Reshaping a minibinder against a BLUF domain protein

The binder covers a largely helical surface of a Rhodospirillales protein containing a blue light sensing, FAD-binding BLUF domain. Hydrophobic side chains line this surface, with charged ones around its edges.

Target sequence: MLRCIGYVSDMVNIDNAKNDIANIIASAAAFNDKNNITGIMAYYDGCVLQIIEGESHVIGELYERIGKDSRHRDLVRIYDAEIERRSFDGWKMALVNIDDMPKEVRSSCINFMKNNLSNSPSRDDQYDEIKALIHGFSMNLVIDKFFSNQI

Starting binder, 70 residues: MAKIEEEEGKIVITYGDKSVILNFDENNKITKESRDDFIDFLHDIFDDISPDEFYDFEKELEKKIKEQSQ

Co-folded model of the target and the binder:
Amino acid sequence: MLRCIGYVSDMVNIDNAKNDIANIIASAAAFNDKNNITGIMAYYDGCVLQIIEGESHVIGELYERIGKDSRHRDLVRIYDAEIERRSFDGWKMALVNIDDMPKEVRSSCINFMKNNLSNSPSRDDQYDEIKALIHGFSMNLVIDKFFSNQI
Amino acid sequence: MAKIEEEEGKIVITYGDKSVILNFDENNKITKESRDDFIDFLHDIFDDISPDEFYDFEKELEKKIKEQSQ
């Protein structure tokens, strides 16, 4: 059974955040490759949003391990669902540039990361907004996949 | 229902009333202008294309790009 967990957190050391994110991406990619996990990370102003996909038991164990990582704090799970197929297949851990996304997707992502949650009054509405966010992330990754981001 | 066609050494993508052309340079690489145009195209169709349609589009685009790199 495939499972998707989305979560937000805050970087502990903002002055070192660029280096910490690079190290997190490298460590996550290595672990995810070994464990058949795919995912993305978005970063904005000291805040992180991550989405991870994989076998249900493996994803659950990874999320518990992520909760123990001292490089971030205030972990909040915003999405946890069974999925039929991966949205980020081929991406062991990609860093998404939210400035390249549609304006409404970028705003939604920032709102989740800043804990200024959407106006969604229910879990179903929040999950629908996260699904739209996932859709925007997958569109953004097509650019990197096929068109060689030379910067 | 995105449609991807190859014409005269370039890739033409249409979705509804929106379209974009991907041009290739002498090294068979997508031009920077085409990449920027493609980003704008994706933003224009975001609200209309479903995740399932986009999945199929990505697979077809991958196929067409491989054919173009000959």

All structures and outcomes come from computation, and none from experiment. Each trial mutates the baseline, the best design so far. Residues numbered 85 and above belong to the target, and lower numbers to the binder.

Problem 1. Do L to M at position 22, R to S at 35 and F to L at 46 together weaken or strengthen the predicted grip?

Solution. They weaken it greatly. In the baseline, L22 on strand 3 and R35 on helix 1 touch target F147, while F46, also on helix 1, lies against P102, V105, H135, G136 and M139. The variant has no reliable pose, and no single mutation can be blamed.

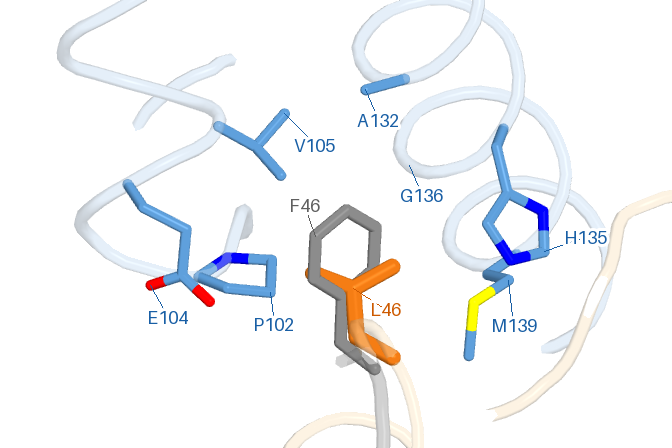
F to L at position 46 near target P102, H135 and M139, with the old side chain gray, the new one orange and target residues blue. Each close-up shows one of several predicted models, with close polar atoms joined by dashes; some don't hold up in repeat predictions, and the text doesn't count them.

Problem 2. Say whether F to Q at position 46, F to L at 54 and E to A at 58 hurt or help predicted binding.

Solution. They hurt badly. On helix 2, F54 normally covers target H135, M139 and V142, and E58 pairs with K145. The combination removes aromatic rings and a charge, and no convincing complex emerges.

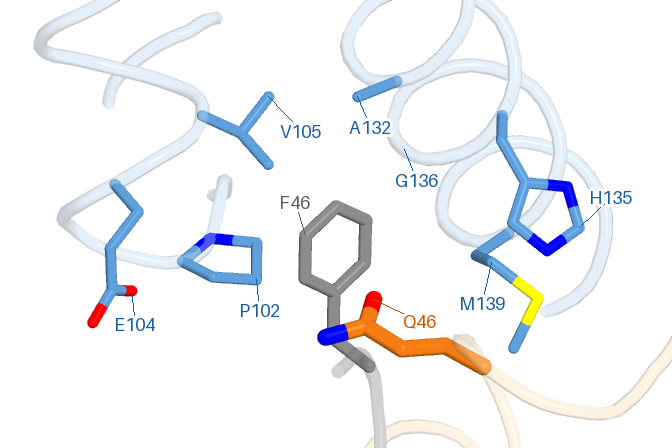
F to Q at position 46 near target P102, H135 and M139.

Problem 3. Claim: I to K at position 39 gives a better predicted binder. Agree or disagree?

Solution. Agree, and it becomes the baseline. Lysine keeps this helix 1 position's contact with target I143 and adds a salt bridge to D100, while binder R35 gains one to D144. A long, positive side chain seems to suit this border between hydrophobic and acidic surface.

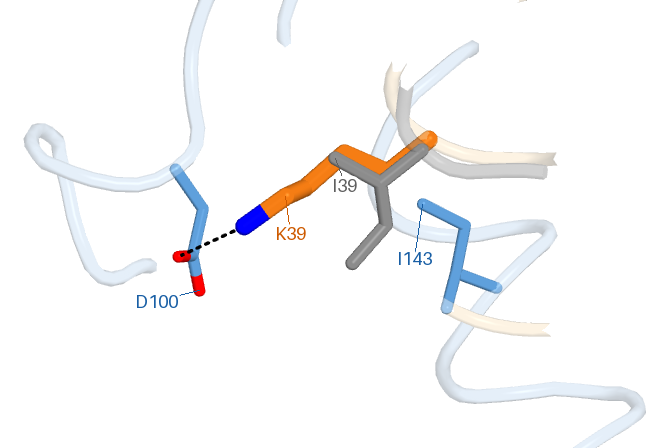
I to K at position 39 with target D100 and I143.

Problem 4. Classify F to L at position 46, alone, as affinity-enhancing, affinity-reducing or neutral in the model.

Solution. Affinity-reducing in the model. Leucine still reaches target P102 and M139 but lets go of E104, V105, A132, H135 and G136. It is probably too small to span the patch the ring covers.

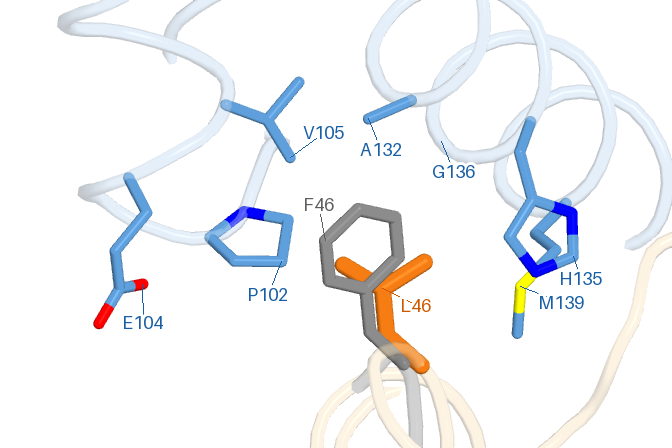
F to L at position 46 with target P102, V105, H135 and M139.

Problem 5. Does H to F at position 43 weaken or strengthen the predicted grip?

Solution. It weakens it. Both rings rest on target M101 and P102 from helix 1, but only histidine can hydrogen-bond to the D100 backbone. That lost bond is the likely cost.

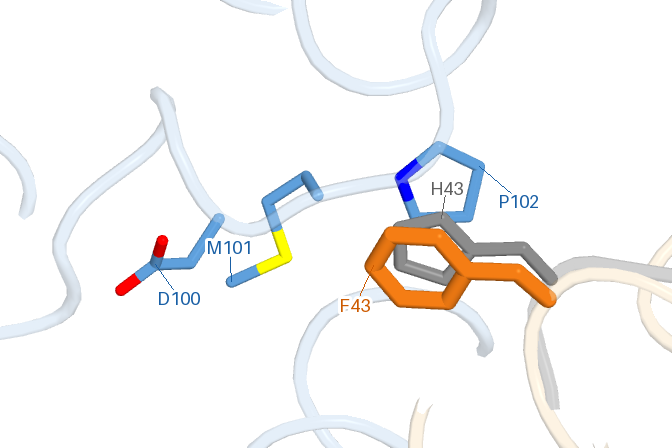
H to F at position 43 with target D100, M101 and P102.

Problem 6. Say whether F to Y at position 46 hurts or helps predicted binding.

Solution. Neither, so F46 stays. Tyrosine keeps nearly the same packing and hydrogen-bonds to the backbone of target A132, while binder R35 slips off F147. The ring appears to matter more than the hydroxyl.

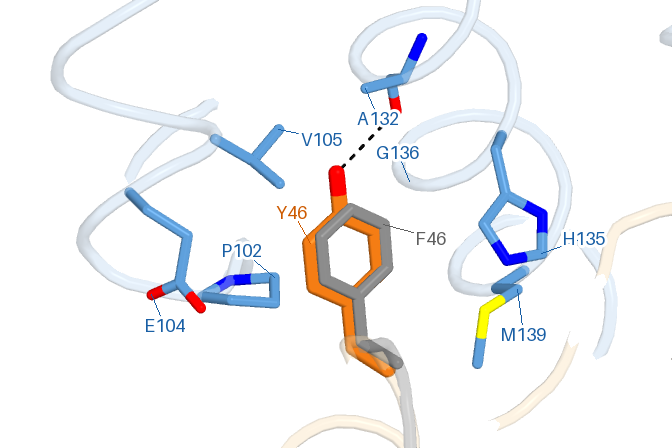
F to Y at position 46 with target A132, H135 and M139.

Problem 7. Claim: F to E at position 46 improves predicted binding. Agree or disagree?

Solution. Disagree; it is predicted to bind far worse. Glutamate touches only target M139, and binder K39 and H43 lose their bonds to D100. A new salt bridge from binder K59 to D89 does not compensate. The mostly nonpolar patch likely resists a charge.

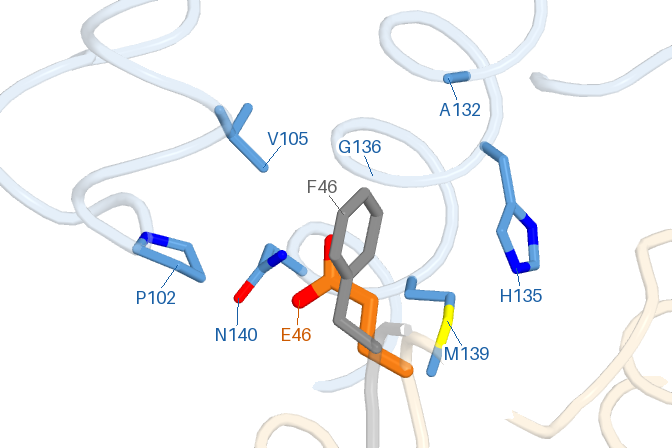
F to E at position 46 near target P102, H135 and M139.

Problem 8. Classify Y to F at position 55 by its predicted effect on affinity.

Solution. Neutral, and Y55 is kept. Either ring leans on target R85 from helix 2, suggesting that the hydroxyl adds little.

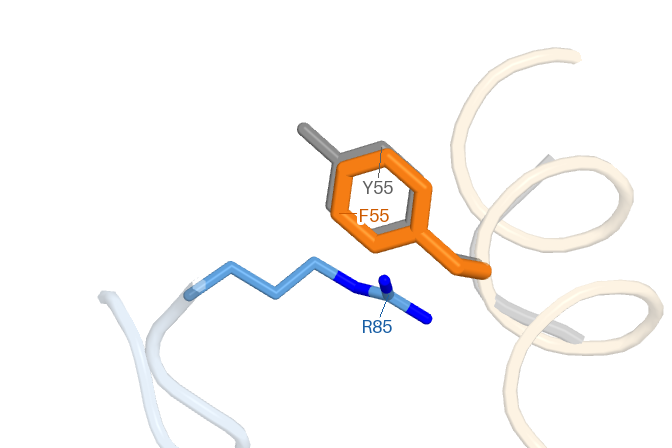
Y to F at position 55 with target R85.

Problem 9. Does R to W at position 35 loosen or tighten the modelled grip?

Solution. It loosens it sharply. Arginine lies along target I143 and F147 and pairs with D144. Tryptophan trades all this for F146, and binder I30 loses F147. A bulky, uncharged ring seems a poor substitute for a flexible, charged chain here.

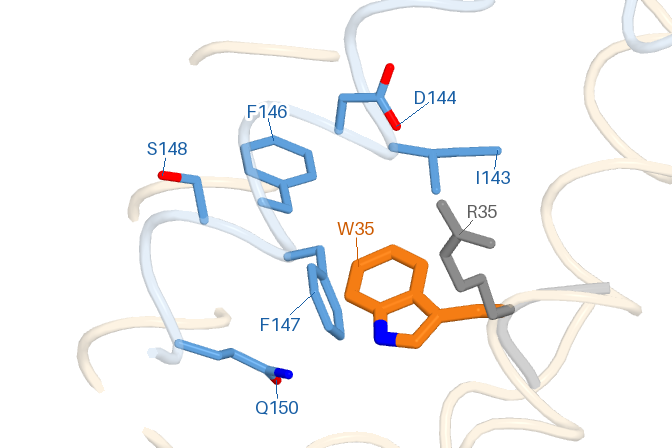
R to W at position 35 near target I143, D144, F146 and F147.

Problem 10. Say whether E to I at position 58 hurts or helps predicted binding.

Solution. It hurts greatly. Isoleucine still touches target V142 and F146 but cannot form the salt bridge to K145, which probably explains much of the drop. Binder F38 and I49 also lose V142 and M139, respectively.

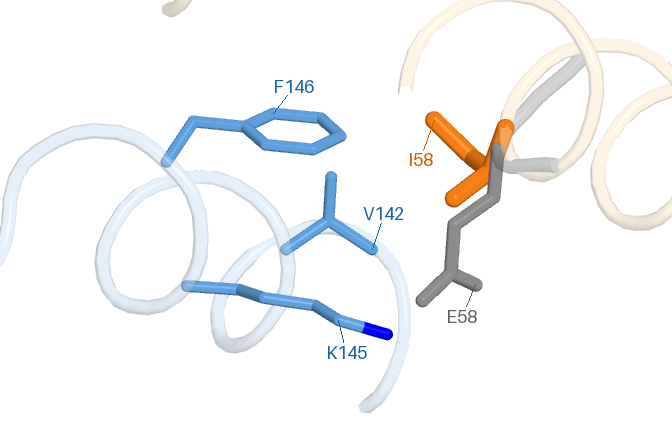
E to I at position 58 with target V142, K145 and F146.

Problem 11. Claim: I to L at position 30 beats the baseline in predicted binding. Agree or disagree?

Solution. Agree, and L30 is carried forward. This loop residue keeps target F147 and now reaches F146, while binder S34 also meets F147. Leucine's different branching may fit these rings better.

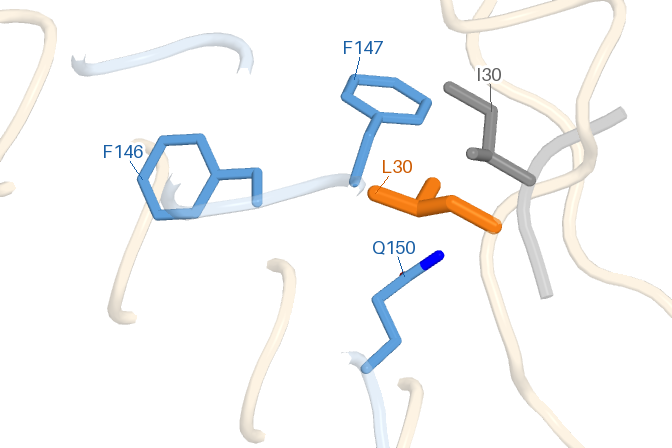
I to L at position 30 with target F146 and F147.

Problem 12. Classify the predicted effect on affinity of R to M at position 35, F to Q at 46 and E to I at 62.

Solution. Strongly affinity-reducing in the prediction, with no dependable pose. The ring at 46 goes, as do the charges pairing R35 with target D144 and E62, on helix 2, with K145. Their separate effects are unresolved.

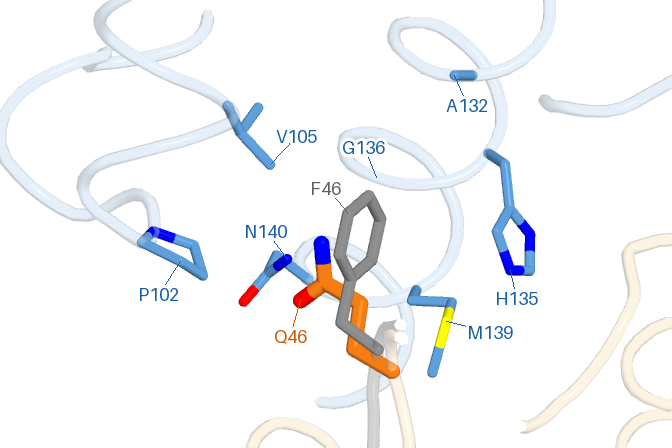
F to Q at position 46 near target V105, H135 and M139.

Problem 13. Do E to M at position 6, E to P at 8 and F to L at 54 weaken or strengthen the predicted grip?

Solution. They strengthen it, and all three join the baseline. Positions 6, on strand 1, and 8, in a loop, make no lasting target contact before or after. L54 touches target H135, M139 and V142 as phenylalanine does. Binder E58 gains packing against K145 and F146, while L30 loses F146. These contacts do not reveal which mutation helps.

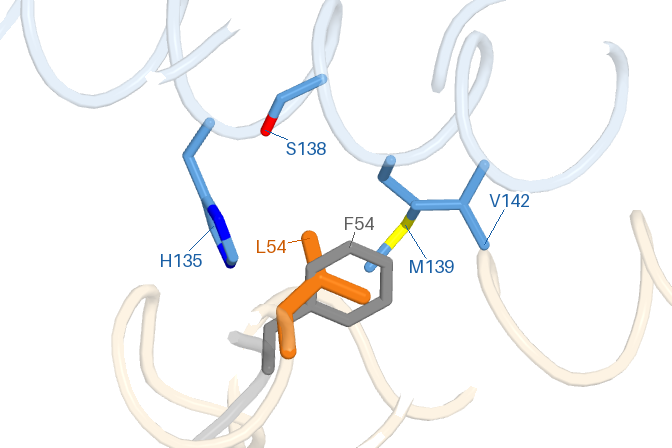
F to L at position 54 with target H135, M139 and V142.

Problem 14. Say whether D to P at position 52, Y to I at 55 and E to G at 62 hurt or help predicted binding.

Solution. They hurt severely, and the binder shifts. P52 touches target R85 without aspartate's salt bridge, I55 moves from R85 to S87, F88 and D89, and G62 abandons K145 and F146. Together these helix 2 mutations may remove what holds the helix in place.

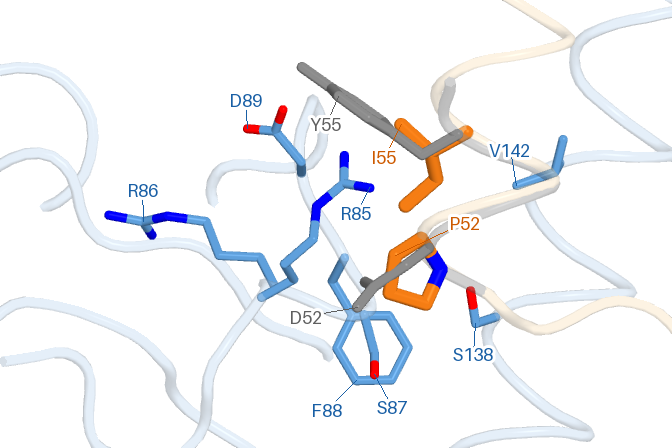
Y to I at position 55 and D to P at 52 near target R85, S87, F88 and D89, with the old binder laid onto the new pose.

Problem 15. Claim: L to N at position 30 makes a better predicted binder. Agree or disagree?

Solution. Disagree; predicted binding is worse. Asparagine still touches target F147 and hydrogen-bonds to its backbone, but binder F46, L54 and E58 each lose some packing. A hydrophobic neighbor seems to suit F147 better.

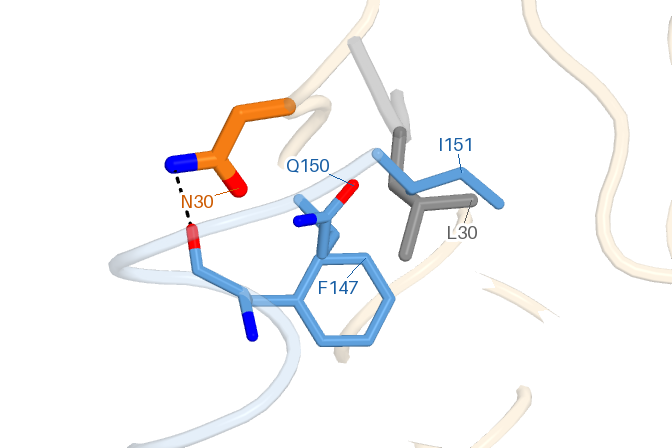
L to N at position 30 near target F147, with the old binder laid onto the new pose.

Problem 16. Classify the predicted effect on affinity of R to H at position 35, Y to W at 55 and E to L at 58.

Solution. Strongly affinity-reducing, as modelled, and the pose is uncertain. The ring facing target R85 grows, and the charged partners of D144 and K145 are replaced. Trials 9 and 10 make the lost charges plausible causes.

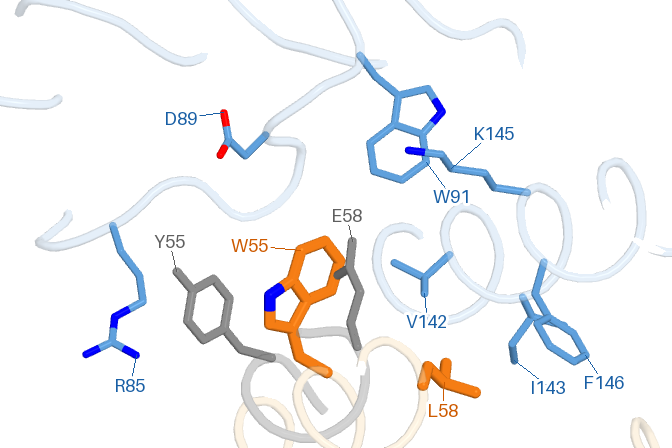
E to L at position 58 and Y to W at 55 near target R85, V142, K145 and F146.

Problem 17. Does K to R at position 39 weaken or strengthen the predicted grip?

Solution. Neither, and K39 remains. Arginine keeps target I143 but lacks the salt bridge to D100. That particular bond therefore seems dispensable when the side chain stays long and positive.

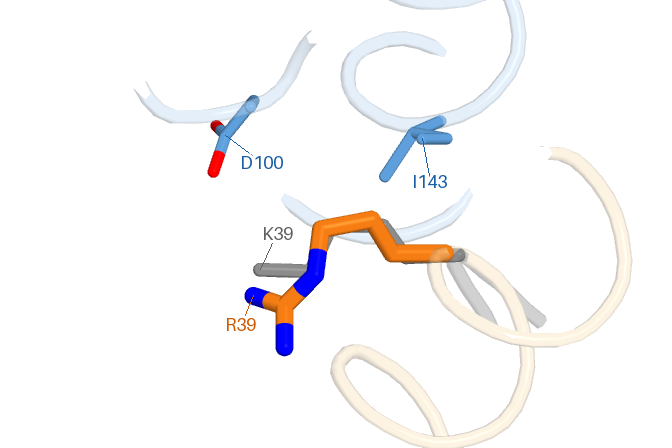
K to R at position 39 with target D100 and I143.

Problem 18. Say whether Y to K at position 55, F to R at 57 and K to R at 59 hurt or help predicted binding.

Solution. They hurt greatly, leaving no trustworthy pose. In the baseline, Y55 rests on target R85, F57 only grazes V142, and K59 sits near K145. Extra positive charge on helix 2 may repel R85 and K145, or losing F57 may disturb the binder's fold.

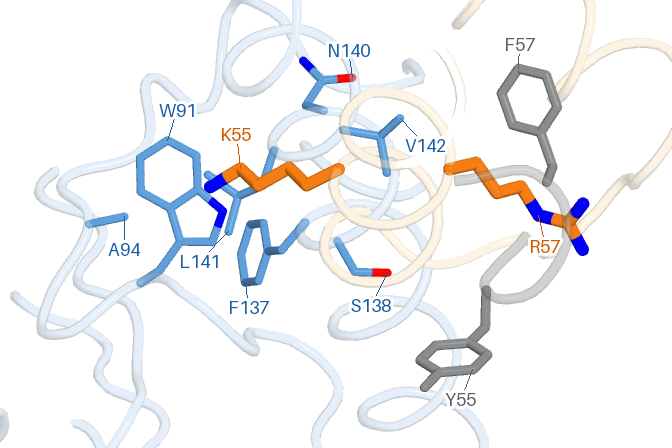
F to R at position 57 and Y to K at 55 near target S138, L141 and V142, with the variant laid onto the earlier design's pose.

The best design comes from trial 13 and carries M6, P8, L30, K39 and L54. It is predicted to bind far better than the start, with a confidently modelled interface.

Final binder: MAKIEMEPGKIVITYGDKSVILNFDENNKLTKESRDDFKDFLHDIFDDISPDELYDFEKELEKKIKEQSQ

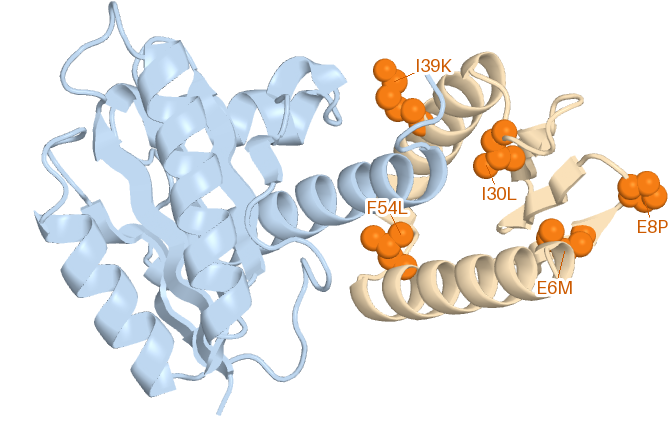
The final complex, with the target pale blue, the binder pale orange and side chains that differ from the start as orange spheres.

The predictions favor an aromatic ring, F or Y, at binder position 46 against target P102, V105, H135 and M139, and a histidine at 43 bonded to the D100 backbone. They favor leucine at 30 beside F147, accept leucine at 54, and accept F or Y at 55 against R85. Binder F38, L42, L61 and I65, never varied, cover the hydrophobic stretch from M139 to F147.

At the edges, they favor R35 facing target D144, a long positive side chain at 39, and E58 facing K145. Binder D52 and E62 also form salt bridges, though neither is tested alone. The changes to avoid, on these predictions, are a smaller or charged residue at 46, asparagine at 30, and hydrophobic replacements that erase the polar bonds at 35, 43 or 58.